Client: The target is a bacterial nucleotidyltransferase domain-containing protein, with this sequence: MPGGKKVNLSEATVQEIVGRILSASDPEKIIIFGSAATGTMDADSDIDVLVVSRCLYDARKQRRKLAEALLDIGYPIDLVLISSEWFDESKDVIGGIAYPANKYGKVVYDAA

The starting minibinder is: SLIEIFPATIAAIAAVENPRIRRRVRKFAQREFAAKDGYLILKELYELVKNKDYDGALELIRQN

In silico complex, binder last:
Amino acid sequence: MPGGKKVNLSEATVQEIVGRILSASDPEKIIIFGSAATGTMDADSDIDVLVVSRCLYDARKQRRKLAEALLDIGYPIDLVLISSEWFDESKDVIGGIAYPANKYGKVVYDAA
Amino acid sequence: SLIEIFPATIAAIAAVENPRIRRRVRKFAQREFAAKDGYLILKELYELVKNKDYDGALELIRQN
């Protein structure tokens, strides 16, 4: 039953997510998007997280590894991995995750 | 190419009547598009959804 209780994602939770991802990978950027970025989260919402990496080998395996590291954050994490090159090339494709992440996402880590 | 197959896949998914199936296959398609090396998986998903083979689509998702 969404809509009855609004949830704000704390800075401490954001930094814990970032810290765990950095411990298990070497990303260029981490972007939170979707309802967590727009302030419309409720108790049933997933946290949408895009991990942008310069070198992305075997994205499915790396996604599973990172998802395991994030299991006990207290929220379900919807995790997607993308290479830096593909993020730049595909950020204008409507319907792709890079498009909303680029337009409306909150960059919570940037190696640059 | 991914740039060609992905919009076609999204359009086919939009026609799925069951909203839970529609959401699950859409999120999978978006994830595989982000991976860039998912062309064959997206092409397979497209054909399954276009032919209304939702059991096949869900099995493809479970395998990947």

Consultant: All structures and binding outcomes here are computed, with no affinity measurements behind them.

Client: What does R31V/K36F do to the binder?

Consultant: The modelled interaction gets weaker. In the parent, the best design so far, R31 lies against target R63 despite their like charges, while loop residue K36 touches target W86 and forms a salt bridge with E89. Phenylalanine cannot keep that bridge, but the variant's placement is too uncertain to show its new contacts.

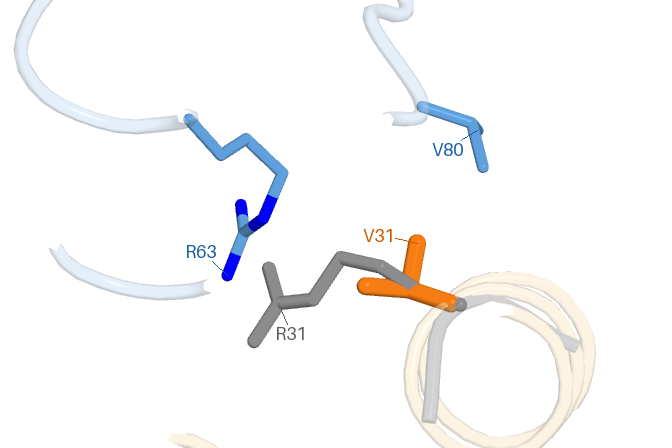
R31V near target R63 and V80, with the old side chain gray, the new one orange and target residues blue. Throughout, dashed lines are the polar contacts of just the one model drawn; the discussion ignores those that don't recur across predictions.

Client: And E32Q/I41L?

Consultant: A predicted loss, with no reliable pose. E32, in the binder's second helix, pairs with target R60, which I41 in the third only grazes. Neutralizing that salt bridge is a plausible cause.

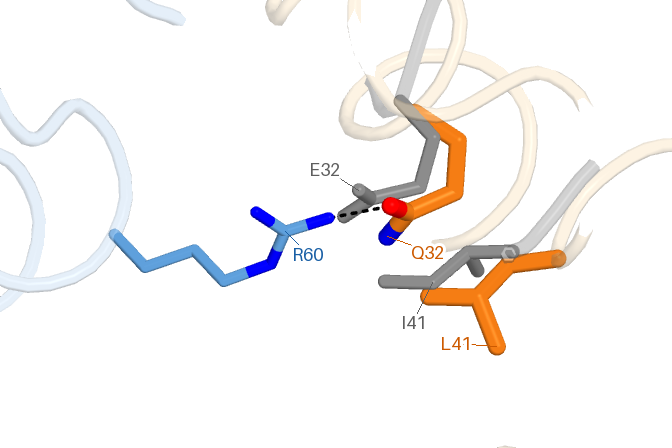
E32Q/I41L beside target R60.

Client: How about F6H/F33M/A34L?

Consultant: It scores far below the parent. F6, in the first helix, covers target V93, G95 and G96. In the second, F33 rests on target W86, S90 and V93, and A34 meets I82. Replacing both phenylalanines may spoil a close nonpolar fit, though the new arrangement is unresolved.

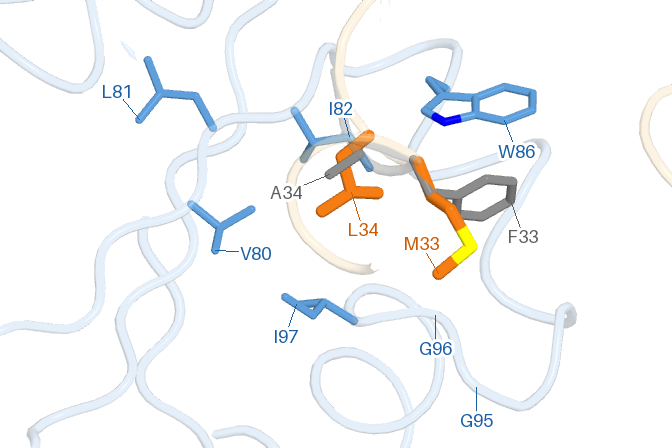
A34L and F33M, overlaid on the earlier design's pose, with target V80, I82, W86 and G96.

Client: What about F33Q/A35I?

Consultant: The calculation disfavors it and cannot place it reliably. Glutamine could keep F33's backbone hydrogen bond to target W86, but is a polar substitute for its ring. Isoleucine also adds bulk where A35 just brushes target A59 and L81.

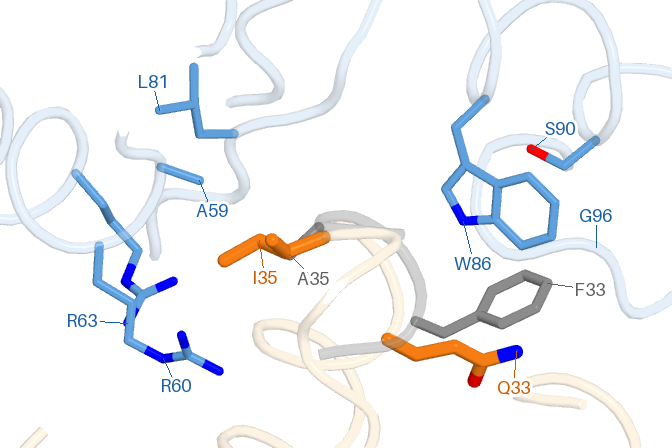
F33Q/A35I among target A59, R63, L81 and W86.

Client: What happens with I3E/F6L/Q30H?

Consultant: It is predicted to bind more weakly. I3 leans on target W86, while Q30 hydrogen-bonds to the backbone of target G95 and touches I97. These contacts and F6's are all altered together, and without a dependable pose the causes stay entangled.

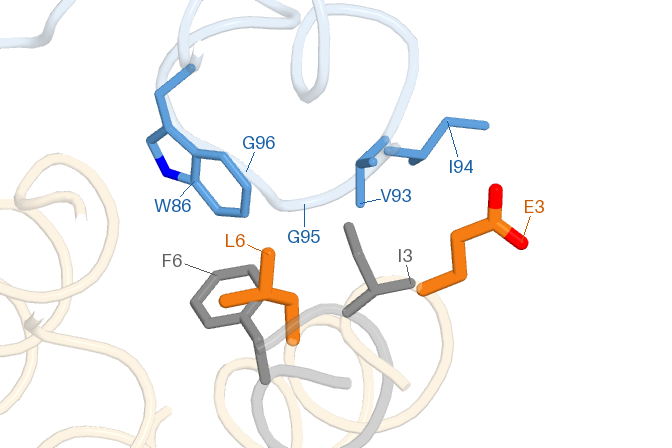
F6L and I3E near target W86, V93, G95 and G96.

Client: And R31M/F33L?

Consultant: A large predicted loss, with the binding geometry unclear. Methionine removes the like charge beside target R63, but any benefit is outweighed. Leucine remains hydrophobic yet lacks F33's flat face, which may matter against target W86.

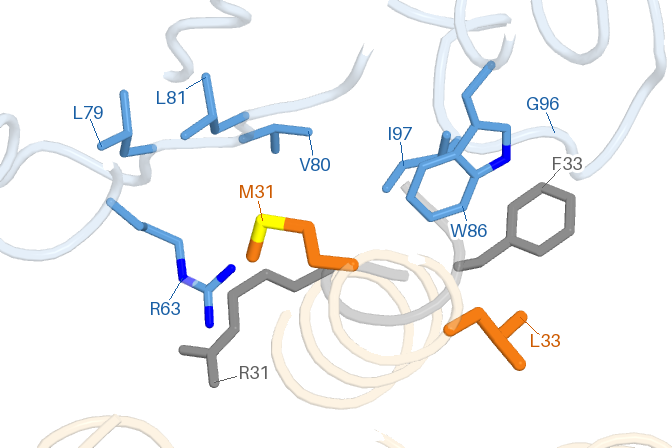
R31M/F33L with target R63, V80, W86 and G96.

Client: What does A35E/I41S do?

Consultant: The modelled interaction gets stronger, and this becomes the parent. Where alanine hardly reached, E35 nestles against target A59, R63 and L81, forming a salt bridge with R63 and a hydrogen bond to the L81 backbone. S41 has no lasting target contact, and A34 loses its packing against target I82. An acid complementing this basic patch is the likely benefit, although neither mutation appears alone.

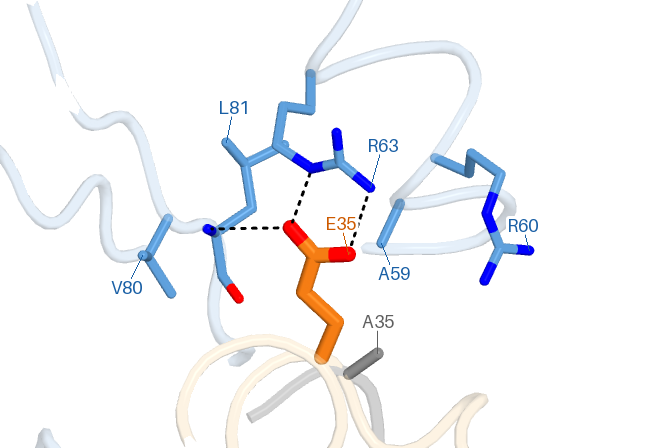
A35E among target A59, R60, R63, V80 and L81.

Client: How does F6Y/R31D/E35K fare?

Consultant: It scores far below the new parent, with no settled pose. Lysine puts a positive charge where E35 paired with target R63. Aspartate might attract R63, but is short for R31's contacts, which now include target V80. Tyrosine adds a hydroxyl to the ring covering the target's glycines.

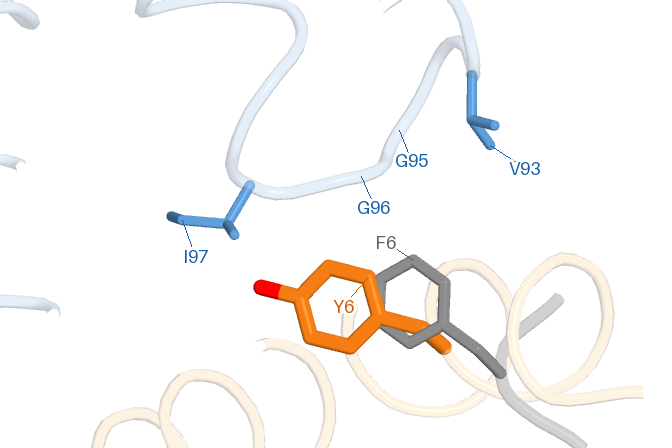
F6Y beside target V93, G95, G96 and I97.

Client: And E35W/N64D?

Consultant: The calculation strongly disfavors it. Tryptophan is bulky and cannot make E35's salt bridge. The binder's terminal N64 hydrogen-bonds to target R64 through its backbone, which aspartate could in principle also do. Position 35 is thus the likelier culprit, though the pose is uncertain.

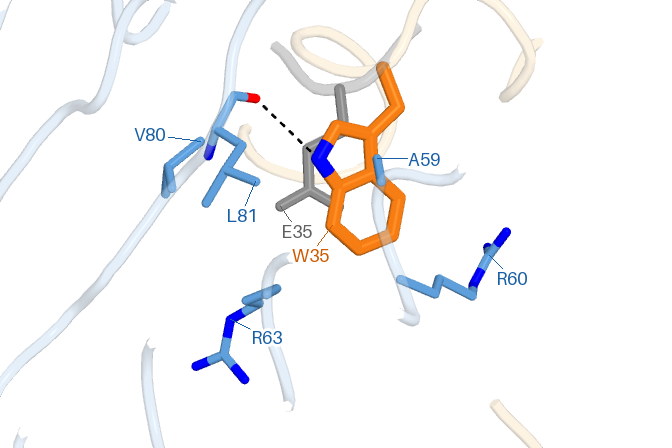
E35W with target A59, R60, R63 and L81.

Client: What about L2Q/F6M?

Consultant: It is predicted to bind much more weakly. M6 keeps contact with target G95 but gives up V93 and G96, and binder N64 loses its bond to target R64. Contacts grow elsewhere, with binder Q2, I3 and K27 settling against target W86, V93 and D78, respectively. Those apparently cannot make up for the ring's broad coverage.

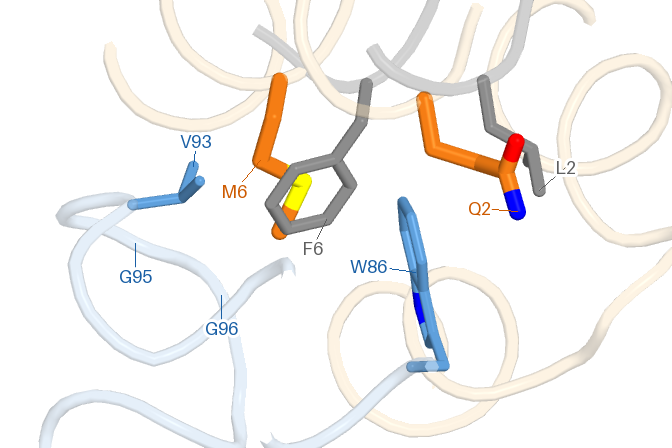
F6M and L2Q near target W86, V93, G95 and G96.

Client: And R31K/E35A?

Consultant: The modelled interaction gets much weaker, and the placement is unreliable. Alanine removes the acid that pairs with target R63. Lysine keeps R31's charge but loses its flat guanidinium group, which may matter for lying against R63 and V80.

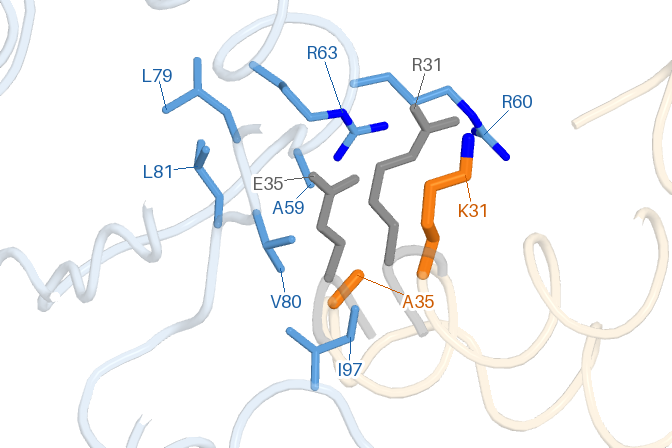
E35A and R31K with target A59, R63, V80 and L81.

Client: What comes of I3F/I10Y/K36G?

Consultant: A predicted gain, and all three carry forward. F3 keeps target W86 and adds V93, while Y10 reaches target G95 from a position that had no consistent contact. G36 only skims W86, where lysine used to rest, but binder L2 now leans on it. Binder N64's bond to target R64 disappears. Wider coverage by the first helix probably helps, though no single mutation can take the credit.

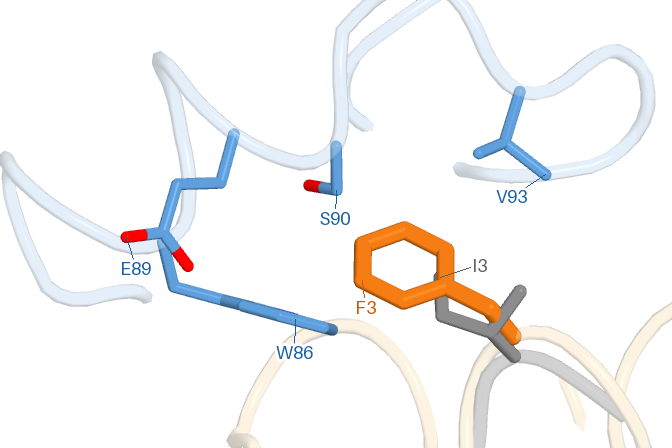
I3F beside target W86, E89, S90 and V93.

Client: How about F6N/N64V?

Consultant: It is heavily disfavored and has no clear pose. Asparagine is a small, polar replacement for the ring over target V93 and the glycines. N64 now touches and hydrogen-bonds to target R60, and valine's side chain cannot form hydrogen bonds.

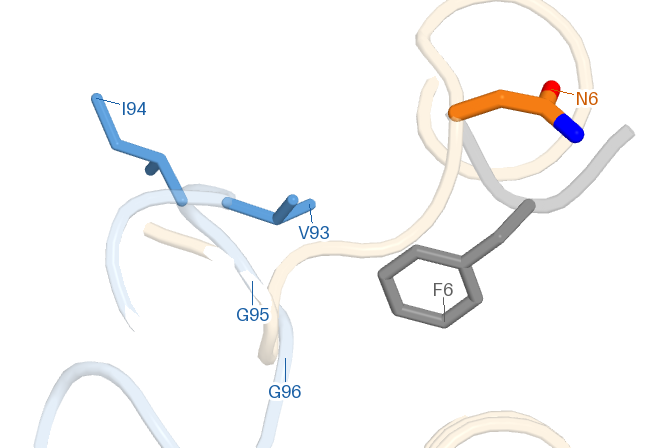
F6N, overlaid on the earlier design's pose, with target V93, I94, G95 and G96.

Client: And F6V/K27I/Q30Y?

Consultant: A large predicted loss. V6 retains target V93 and G95 but misses G96. I27 touches target D78 and V80, forfeiting lysine's salt bridge with D78. Y30 lies against target G96 and I97 without glutamine's hydrogen bond to G95. Binder R23 picks up salt bridges with target D46 and D78, evidently too little compensation.

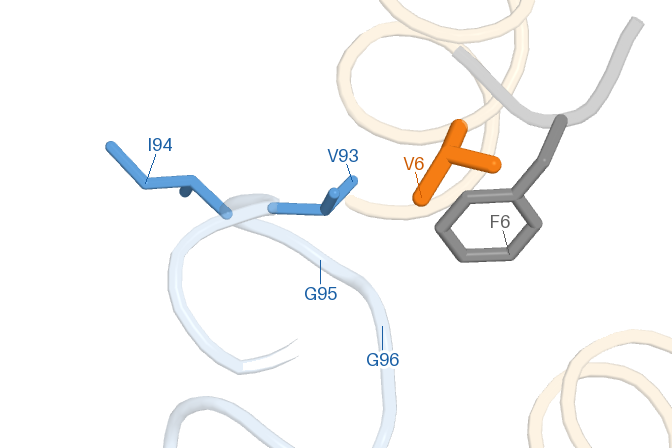
F6V next to target V93, I94, G95 and G96.

Client: What does F3K/P7A do?

Consultant: It is predicted to bind more tightly and becomes the parent. K3 still lies along target W86 and V93, as lysine's long hydrocarbon stem allows, and adds a hydrogen bond to the backbone of target E89. Neither P7 nor A7 holds a target contact. Alanine may steady the first helix, so either mutation could contribute.

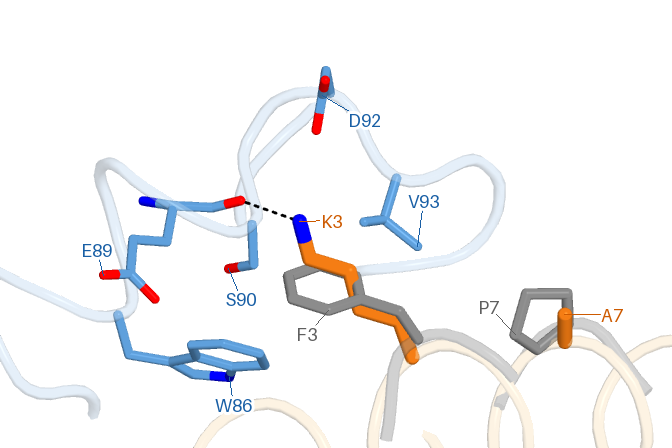
F3K/P7A with target W86, E89, S90, D92 and V93.

Client: And A34I/E35L?

Consultant: It falls far below the parent, with its position on the target unresolved. A34 lightly touches target V80, L81, I82 and W86, so isoleucine may crowd it. Leucine could preserve E35's contact with target A59, but not the salt bridge with R63.

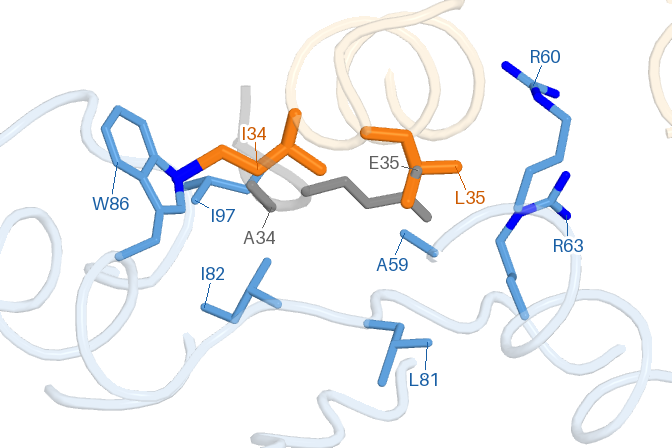
E35L and A34I among target A59, R63, L81, I82 and W86.

Client: What about F6Y/R31S/E35A?

Consultant: The modelled interaction weakens sharply, and no dependable pose emerges. Serine and alanine shorten side chains that meet target R63, and the salt bridge goes with the acid. The effect of tyrosine's hydroxyl cannot be separated from those changes.

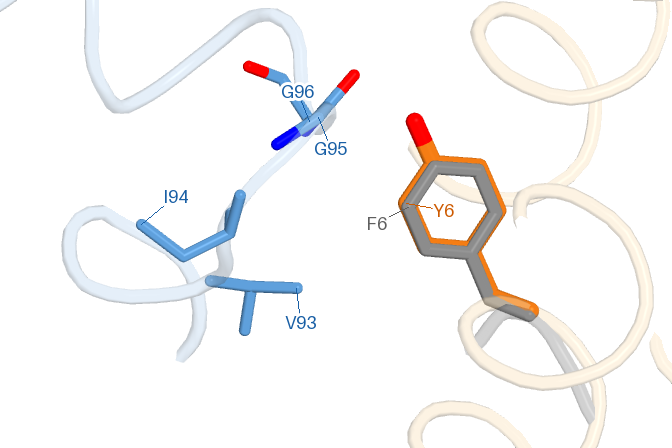
F6Y, overlaid on the earlier design's pose, near target V93, G95 and G96.

Client: How does K3E/F33L do?

Consultant: It is predicted to bind far more weakly, in an uncertain orientation. Glutamate cannot donate lysine's hydrogen bond and brings negative charge near target E89. Leucine again removes the F33 ring, which in this parent spans target W86, S90, V93 and G96.

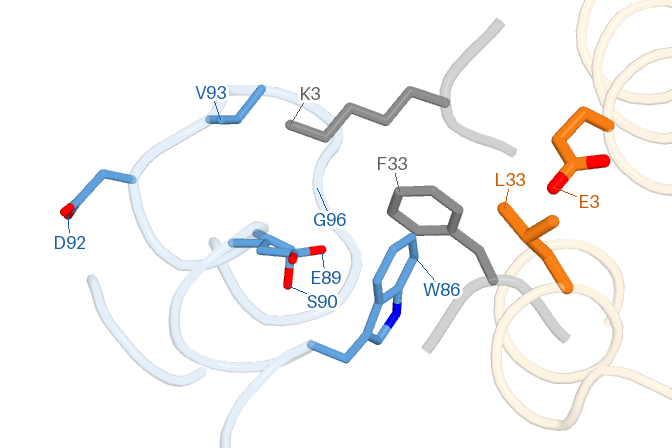
F33L and K3E with target W86, E89, S90, V93 and G96.

Client: And F6Y/R31K/N64G?

Consultant: Another large predicted loss without a reliable pose. Glycine removes the side chain of N64, a residue that hydrogen-bonds to target R60. The other mutations look conservative, but may disturb F6's fit on the target's glycine loop or R31's against R63 and V80. The contacts do not settle which matters.

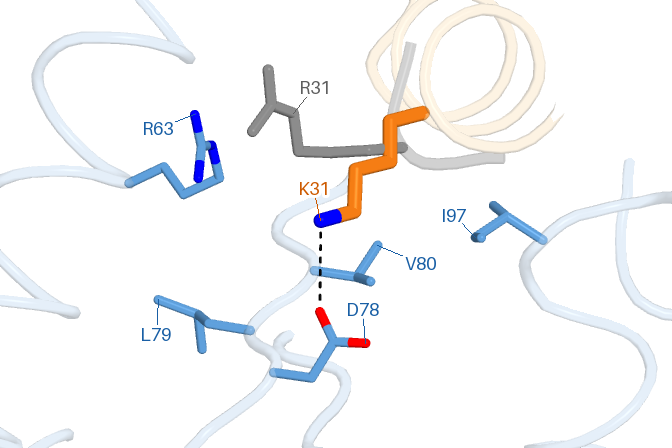
R31K near target R63, D78, V80 and I97.

Client: Which design comes out best overall?

Consultant: The one from the F3K/P7A step, which scores far above the start and has a confidently predicted interface. It carries I3K/P7A/I10Y/A35E/K36G/I41S: SLKEIFAATYAAIAAVENPRIRRRVRKFAQREFAEGDGYLSLKELYELVKNKDYDGALELIRQN

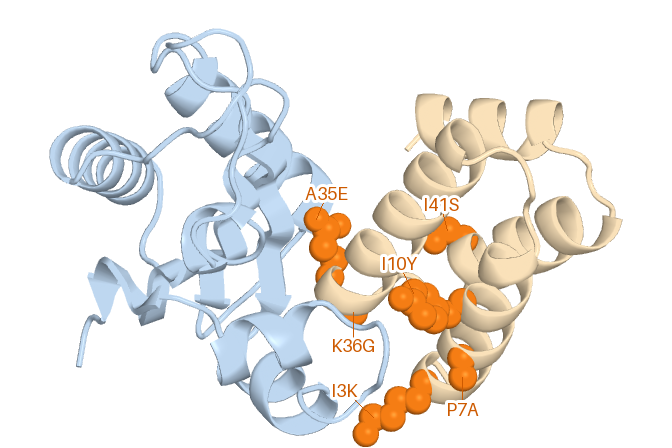
The final complex, with the target pale blue, the binder pale orange and side chains that differ from the start as orange spheres.

Client: So what does this target want from a binder?

Consultant: The predictions favor phenylalanines at binder positions 6 and 33, covering target W86, V93 and the G95 and G96 loop, where glycine leaves the backbone open to a flat ring. Around them, L2 meets target W86, Y10 meets G95, and K3 combines a nonpolar stem with a hydrogen bond donor for the E89 backbone.

On the polar side, they favor binder E35 paired with target R63, K27 with D46 and D78, Q30 bonded to the G95 backbone, and N64 to R60. Binder R31 stays despite its like-charged neighbor R63.

The calculation disfavors variants that replace F6, R31 or F33, enlarge A34, put an acid at position 3, or remove the acid at 35. Every step combines mutations, so these preferences are inferred from patterns rather than isolated effects.